# Mutating a helical minibinder against CutA

The surface covered by the binder lies mainly on two helical stretches of CutA, a putative divalent ion tolerance protein from Nitrobacteraceae. Alanines, valines and leucines sit there among charged and polar side chains.

Target sequence: MADDVCIVMTTVTTPEQAKALARAVVDARLAACAQTLPISSCYRWEGKVVEDGEQMILFKTRTDQFAVLEVLLLELHPYDTPEIIRLPVDGVGEKYRAWLMGEVG

Starting minibinder, 70 residues: GRELSEEERRRLSFKLRTILSMIQAARELEEEAGGIENFDPEDRELYEQFKRVARRLAKKVAEILEEASQ

Predicted structure:
């Protein structure tokens, strides 16, 4: 099968940023779905451990759209060094997959 | 301006994806060449100009789509 589904994950700061980015991606038909979660982040920054509240966005899309989606995210993302991670999907329900493939591209 | 129809929004999204695909193709050409330094100087300048303009246009189109989604 040539059709692959993946999840693309990124993180932004505010709910407004998450909404704008999610809508831009879905409107461009580069993801069928974008789901946003408030998260707590802990990371090392400039020699210190920092704790922040952030928004995680999960895009459900086709694997063959990742390169184009990444270009869009790099243009619109509010961070200079955005987190953009592709997660492979090992299995997906057939009805959901059929819907997803029709909404992307 | 008028609100965009679903057909107009879909056509605009296609134009955006087309521009983004061209940017990606340029990145692939640079990678295949082993880096921008392997282009002759005139082609190097043209590629830089192309990428800059295409990125700006892509961002503009994405903004139009976002505004029309209200």
């Amino acid at each position: 099968m040539a059709d692959d589904v993946c999840i693309v994950m990124t993180t932004v700061t505010t709910p407004e940023q998450a909404k704008a980015l999610a809508r831009a991606v879905v409107d461009a038909r580069l993801a069928a779905c974008a789901q946003t979660l408030p998260i707590s982040s802990c990371y090392r920054w400039e020699g210190k451990v920092v704790e922040d509240g952030e928004q995680m966005i999960l895009f459900k899309t086709r694997t063959d759209q990742f390169a184009v989606l990444e270009v869009l995210l790099l243009e619109l993302h509010p961070y200079d060094t955005p987190e953009i991670i592709r997660l492979p999907v090992d299995g997906v329900g057939e009805k959901y997959r059929a819907w997803l493939m029709g909404e992307v591209g | 301006g008028r609100e965009l129809s679903e057909e107009e929004r879909r056509r605009l999204s296609f134009k955006l994806r087309t521009i983004l695909s061209m940017i990606q193709a340029a990145r692939e050409l640079e990678e295949e060449a082993g880096g921008i330094e392997n282009f002759d100087p005139e082609d190097r300048e043209l590629y830089e100009q192309f990428k800059r303009v295409a990125r700006r246009l892509a961002k503009k189109v994405a903004e139009i789509l976002e505004e029309a989604s209200q």

On the target, the site takes in helical residues between E16 and A28 and between Q65 and L76, plus loop residues R29, L30 and G105. Nothing here is measured: structures and outcomes alike are computed predictions. Each variant is made from the best design so far, and its mutations carry forward only if it does better.

## R17M/L20E

Binder R17 and L20, in helix 1, become methionine and glutamate. The starting design has no reliable placement on the target, so their original contacts are unknown. Judged against the start, R17M/L20E confers diminished predicted binding. The variant cannot be placed reliably either, leaving no contacts to explain the decline.

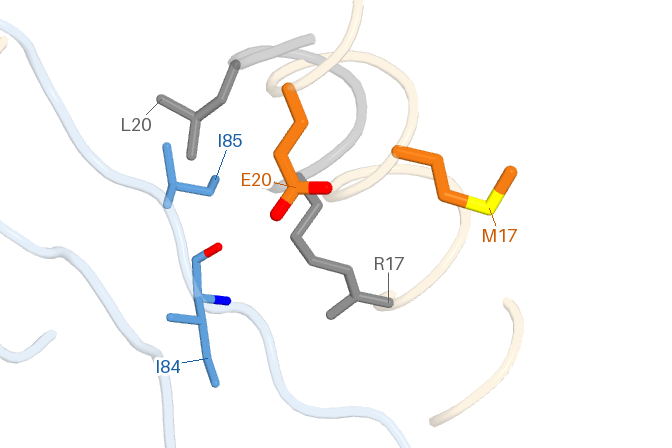
R17M/L20E with target I84 and I85, the old binder overlaid on the new pose; old side chains are gray, new ones orange and target residues blue. The close-ups each come from a single predicted structure, whose polar contacts are dashed; some don't hold up in repeat predictions, and the text doesn't count them.

## R9H/S13G

Earlier in helix 1, binder R9 becomes histidine and S13 becomes glycine, again with no known prior contacts. If R9H/S13G is introduced, binding is predicted to improve.

The binder now takes a well-defined position. H9 hydrogen-bonds to and rests against target R23 and D27, while G13 grazes target D27 and A28. Histidine may avoid repulsion between two arginines, and glycine may let the helix approach closely, but their effects are not separated. Both mutations carry forward.

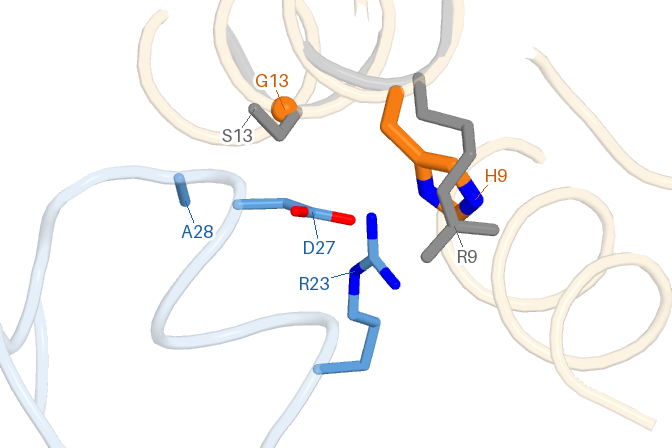
R9H/S13G with target R23, D27 and A28.

## R17E/S21E/Q24V/R55P

Binder R17 hydrogen-bonds to target Q65 and the backbone of A28 and R29, and lies against A28 and G105. Further along helix 1, S21 brushes target V68, and Q24 covers target A67, V68 and V71. In helix 2, R55 forms a salt bridge with target E75.

All told, this variant is predicted to bind far more weakly. Its placement becomes uncertain, plausibly in part because glutamate cannot donate arginine's hydrogen bonds and proline disrupts helices.

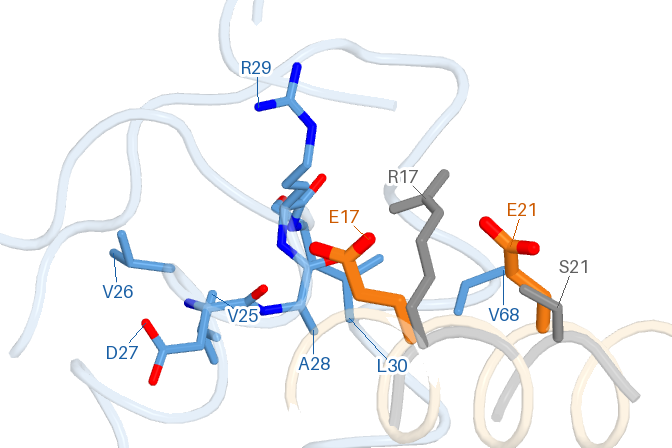
R17E/S21E near target A28, R29, L30 and V68.

## L16F/E66D

Binder L16 in helix 1 touches target L76, and E66 in helix 2 touches target A20. The first grows while the second shortens. In models of the complex, L16F/E66D binds far less favorably than the best design so far. No dependable arrangement emerges, so crowding by the phenylalanine ring, or aspartate's poor fit in helices, remains conjecture.

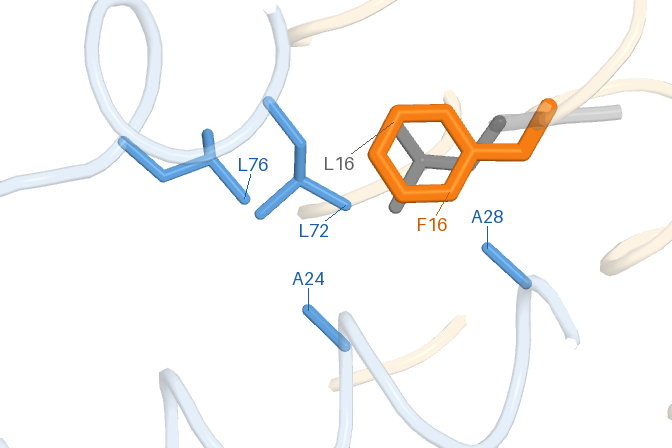
L16F among target A24, A28, L72 and L76.

## R17N/L20I/I23V/R55Q

In binder helix 1, L20 contacts target V71 and L72, and I23 contacts V71. Also replaced are R17, bonded to the target backbone, and R55, paired with target E75. When these mutations are introduced, predicted binding declines sharply.

The binder loses its defined position. The hydrophobic swaps look conservative, but asparagine probably falls short of arginine's partners, and neutral glutamine cannot form a salt bridge.

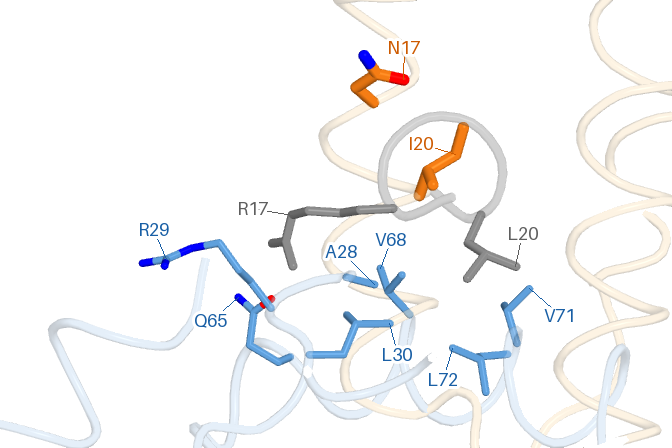
R17N/L20I with target A28, R29, Q65, V71 and L72.

## L16D/L20Q/A58V/L65E

Binder L16 lies against target L76, and L20 against target V71 and L72. In helix 2, A58 grazes target L76, and L65 grazes target A24 and D27. With these mutations, the modelled binder appears to bind far less tightly.

It cannot be placed with confidence. Turning three leucines polar or acidic likely strips cover from the target's hydrophobic patch, where burying a charge is costly.

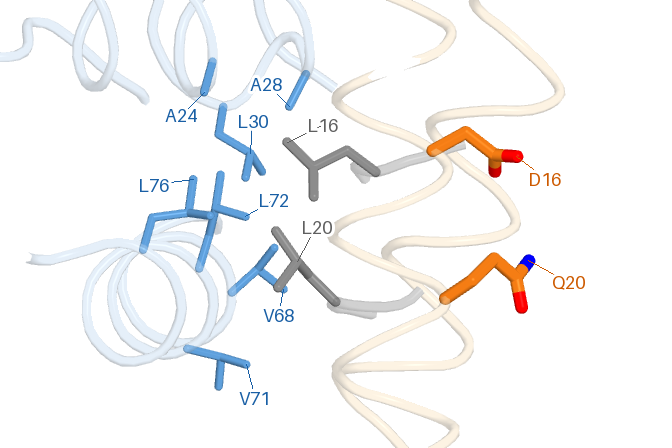
L16D/L20Q facing target V68, V71, L72 and L76.

## R17N/R55V/L65M/S69A

This variant replaces binder R17, which reaches target A28, R29 and Q65, and R55, the partner of target E75. It also changes L65, lightly touching target A24 and D27, and S69, late in helix 2, whose backbone hydrogen-bonds to target K19.

Judged against the best design so far, the set confers greatly diminished predicted binding. No trustworthy contacts remain to inspect, though losing both arginines is a reasonable suspect.

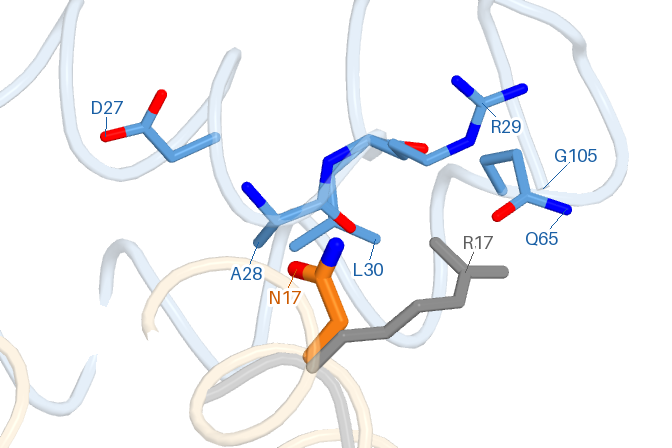
R17N beside target A28, R29, Q65 and G105.

## L12Y/R17F/Q24A/K59R

Binder L12, in helix 1, has no lasting target contact. R17 bonds to target A28, R29 and Q65, Q24 covers target A67, V68 and V71, and K59 in helix 2 leans on target L76. If these mutations are introduced, binding is expected to weaken greatly.

The complex is no longer well defined. Phenylalanine cannot replace the hydrogen bonds of R17, which may matter, but a joint loss does not condemn every mutation in it.

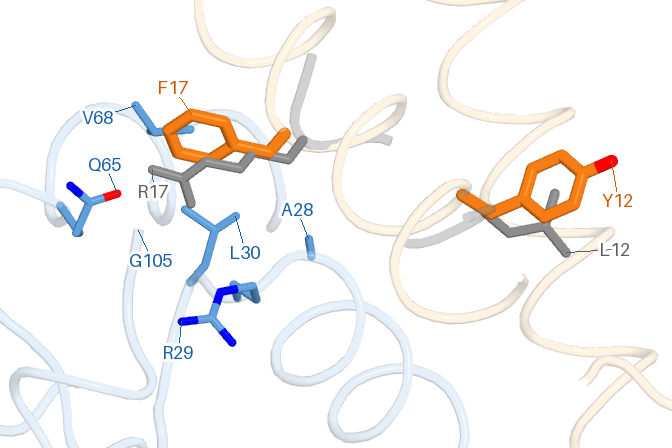
R17F/L12Y with target A28, R29, L30 and Q65.

## K59R/E66M

Both positions are in binder helix 2, where K59 touches target L76 and E66 touches target A20. All told, the K59R/E66M variant is predicted to bind far more strongly.

R59 keeps the L76 contact and adds a salt bridge to target E75 and a hydrogen bond to its backbone. M66 stays against A20, probably a better match for that methyl group than a charged glutamate. Binder S69 now touches target R23 and binder Q70 bonds to the backbone of target E16, while binder L16 leaves target L76. Neither mutation can be credited alone, and both carry forward.

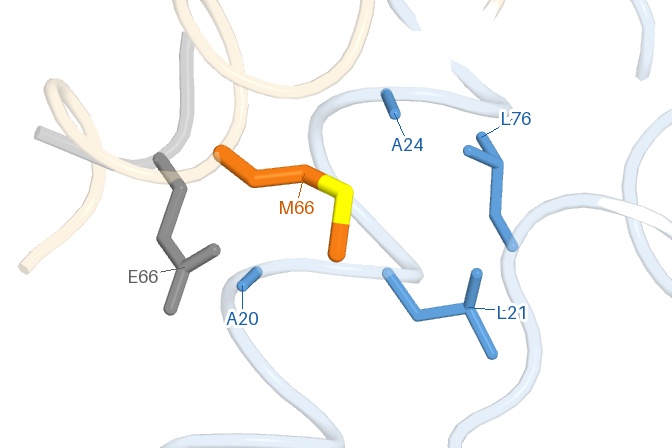
E66M near target A20, L21, A24 and L76.

## H9N/S69D

Binder H9 hydrogen-bonds to target R23 and D27, while S69 touches target R23 and bonds through its backbone to target K19. In models of the complex, H9N/S69D binds far less favorably than the best design so far.

D69 gains a salt bridge with R23, but N9 only skims R23 and D27, and the bonds to target K19 and E16 disappear. The new charge pair apparently cannot repay those losses.

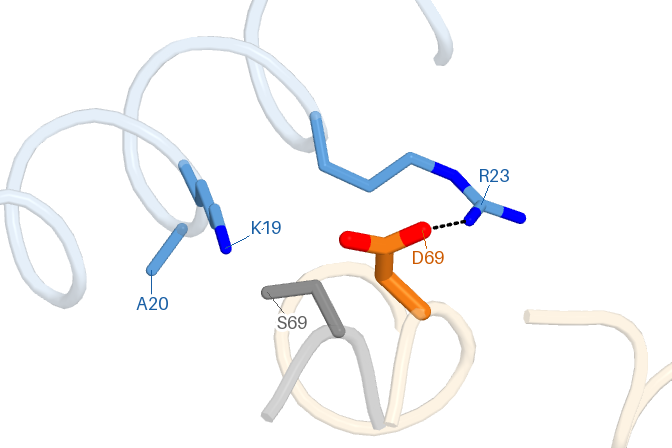
S69D with target K19, A20 and R23.

## F14W/M66I

Binder F14, in helix 1, only brushes target D27, and M66 rests on target A20. When F14W/M66I is introduced, predicted binding declines.

Both new residues keep those contacts, but binder Q70 loses its bond to target E16. Branched isoleucine might disturb the end of helix 2, though the contacts offer little explanation.

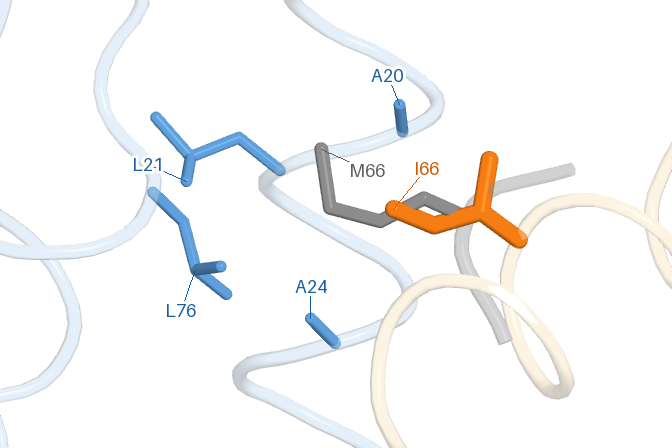
M66I beside target A20, L21, A24 and L76.

## F14V/R17V/R27E/A62V

In binder helix 1, F14 skims target D27, R17 bonds to target A28, R29 and Q65, and R27 touches target V71. In helix 2, A62 meets target L76. With these mutations, the modelled binder appears to bind much less tightly.

Its position is unresolved. Valine cannot reproduce the bonds of R17, and three added valines may also destabilize the helices.

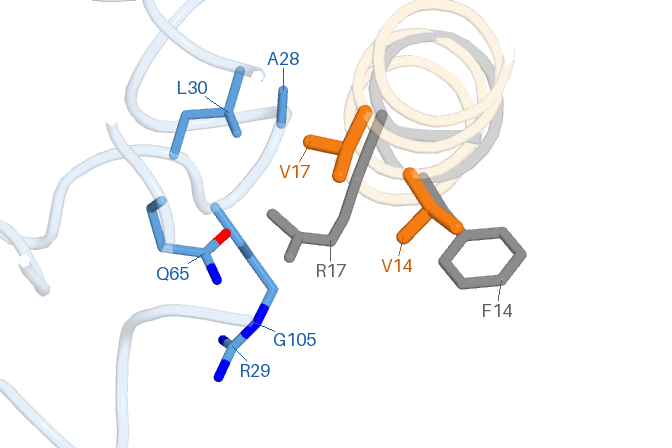
R17V/F14V near target A28, R29, Q65 and G105.

## E6W/A62Y

Binder E6, early in helix 1, forms a salt bridge with target R23, and A62 touches target L76. Judged against the best design so far, E6W/A62Y confers essentially no change in predicted binding and is not kept.

Y62 spreads across target A20, L21, A24 and L76. However, W6 makes no stable contact, and binder R59 loses its salt bridge with target E75. Extra packing and lost charge pairs may roughly cancel.

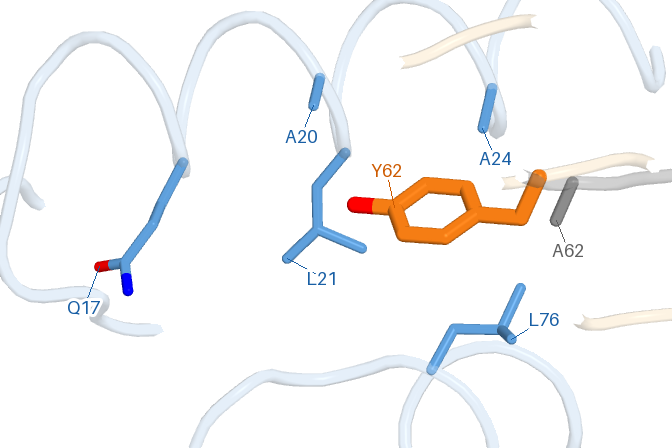
A62Y among target Q17, A20, L21, A24 and L76.

## R17L/R55P

Binder R17 holds its hydrogen bonds to target A28, R29 and Q65, while R55 now simply lies against target E75. If R17L/R55P is introduced, binding is predicted to weaken.

L17 contacts target L30 and G105 without those bonds, P55 scarcely reaches E75, and binder R27 leaves target V71. Leucine's packing may be a partial substitute for arginine's bonds, though the proline clouds that reading.

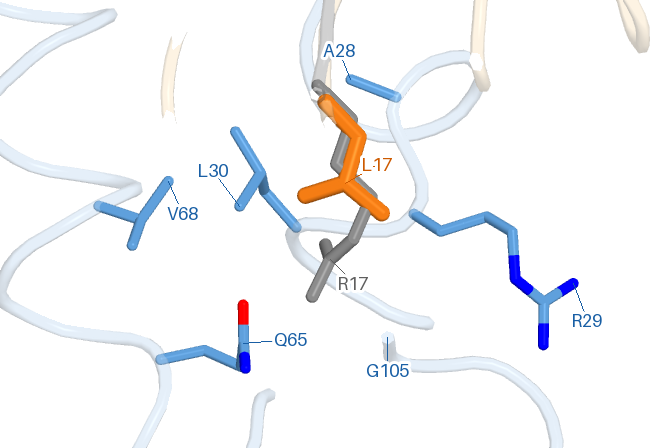
R17L with target A28, R29, L30, Q65 and G105.

## Q24K/L65P

Binder Q24 sits against target A67 and V68, and L65 against target D27. All told, the Q24K/L65P variant is predicted to bind far more weakly.

K24 keeps the same neighbors, but P65 loses contact and the binder shifts, giving up contacts with target A28 and V71 and the salt bridge to target E75. Proline lacks the backbone hydrogen a helix needs, so distortion of helix 2 is a likely cause.

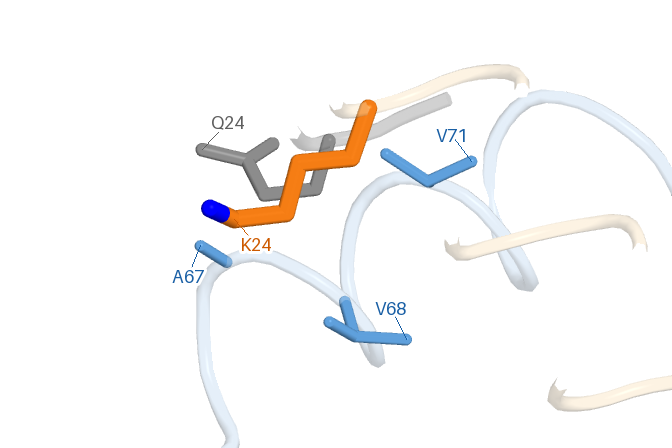
Q24K beside target A67, V68 and V71.

## G13N/R55E

Binder G13 grazes target D27 and A28, and R55 touches target E75. In models of the complex, G13N/R55E binds far less favorably than the best design so far.

No reliable placement results. Asparagine may be too large for the gap at position 13, and E55 could repel target E75.

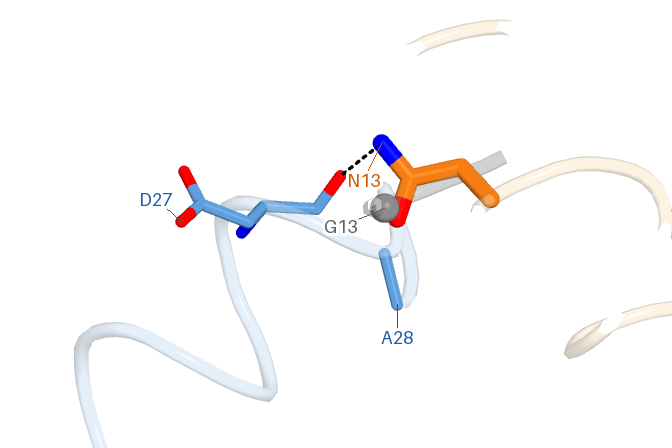
G13N opposite target D27 and A28.

## G13A/F14Y

Binder G13 lightly touches target D27 and A28, and F14 lightly touches D27. They gain just a methyl and a hydroxyl group, respectively. When G13A/F14Y is introduced, predicted binding declines.

A13 presses against target A28 and R29, while Y14 has no lasting contact. Binder H9 loses its hydrogen bonds, and binder R10 and R17 come close to the like-charged target R29. Even a methyl group may be enough to nudge helix 1.

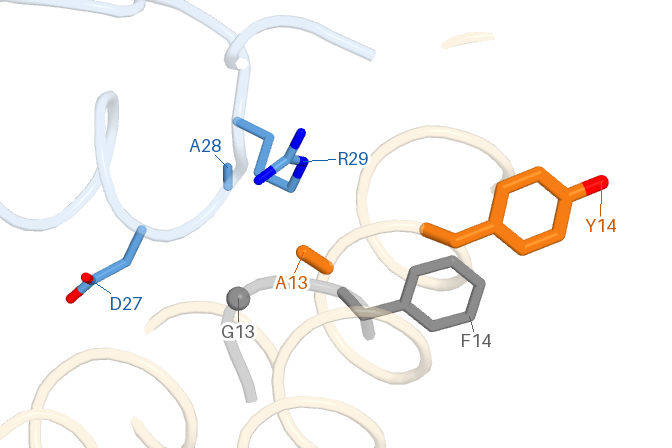
G13A/F14Y with target D27, A28 and R29.

## S21V/Q24A/L29K/E30A

All four positions lie in binder helix 1. S21 brushes target V68, Q24 touches target A67 and V68, and L29 and E30 make no stable contact. With these mutations, the modelled binder appears to bind more tightly.

V21 and A24 both settle against V68, suggesting that small nonpolar side chains suit this valine. K29 and A30 stay off the interface, although indirect contributions cannot be excluded. All four carry forward.

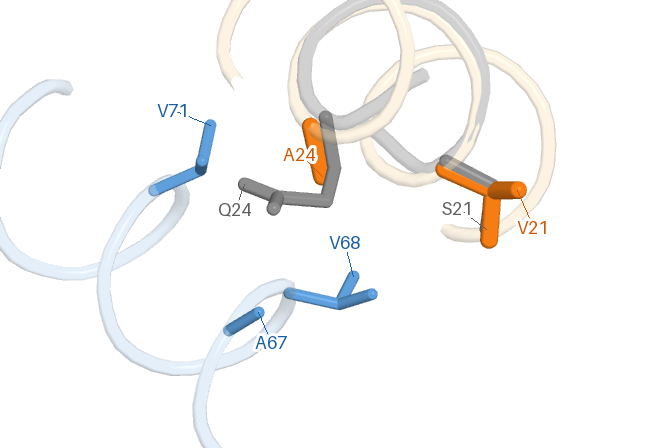
Q24A/S21V near target A67, V68 and V71.

## E3H/F14A

Binder E3, in the opening loop, has no steady partner, and F14 skims target D27. Judged against the best design so far, E3H/F14A confers no appreciable change in predicted binding and is not kept. H3 remains free and A14 still skims D27, suggesting that neither original side chain contributes much.

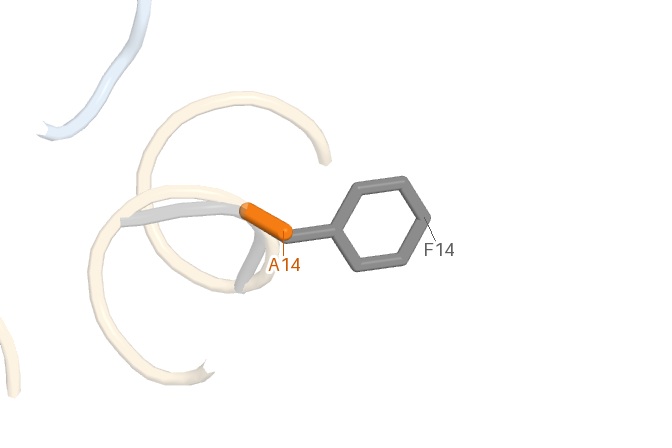
F14A, with no target residue close enough to be drawn.

## What the predictions favor

The best design overall carries R9H/S13G, K59R/E66M and S21V/Q24A/L29K/E30A. It has a confidently modelled interface and is predicted to bind far better than the start.

Final sequence: GRELSEEEHRRLGFKLRTILVMIAAAREKAEEAGGIENFDPEDRELYEQFKRVARRLARKVAEILMEASQ

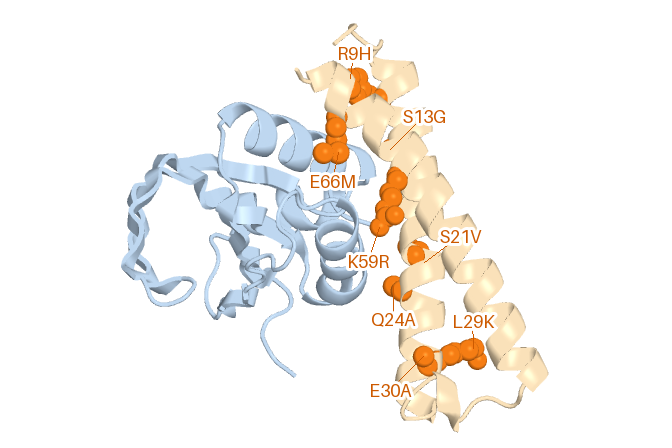
The final complex, with the target pale blue, the binder pale orange and side chains that differ from the start as orange spheres.

Because mutations always come in groups, preferences at single positions are inferences. At the center, the predictions favor nonpolar cover. Binder L16 meets target A28, L20 meets target L72, I23 meets target V71, and V21 and A24 meet target V68. From helix 2, A62 meets target L76, with apparent room for tyrosine, and M66 covers target A20 and A24.

Around this patch, the predictions favor specific polar partners. Binder H9 bonds to target R23 and D27, with glycine at 13 leaving room for a close approach. Binder R17 bonds to target Q65 and the backbone of A28 and R29, and every variant replacing it fares worse. Binder R55 and R59 pair with target E75, and binder R27 with target E70, while binder S69 and Q70 hold target K19 and E16.

The predictions disfavor variants that enlarge binder position 13, make positions 16 or 20 polar, replace R55 or put proline in helix 2. Binder positions 3 and 14 seem to offer little, and a new salt bridge or a larger ring is not expected to help when existing polar contacts are lost along the way.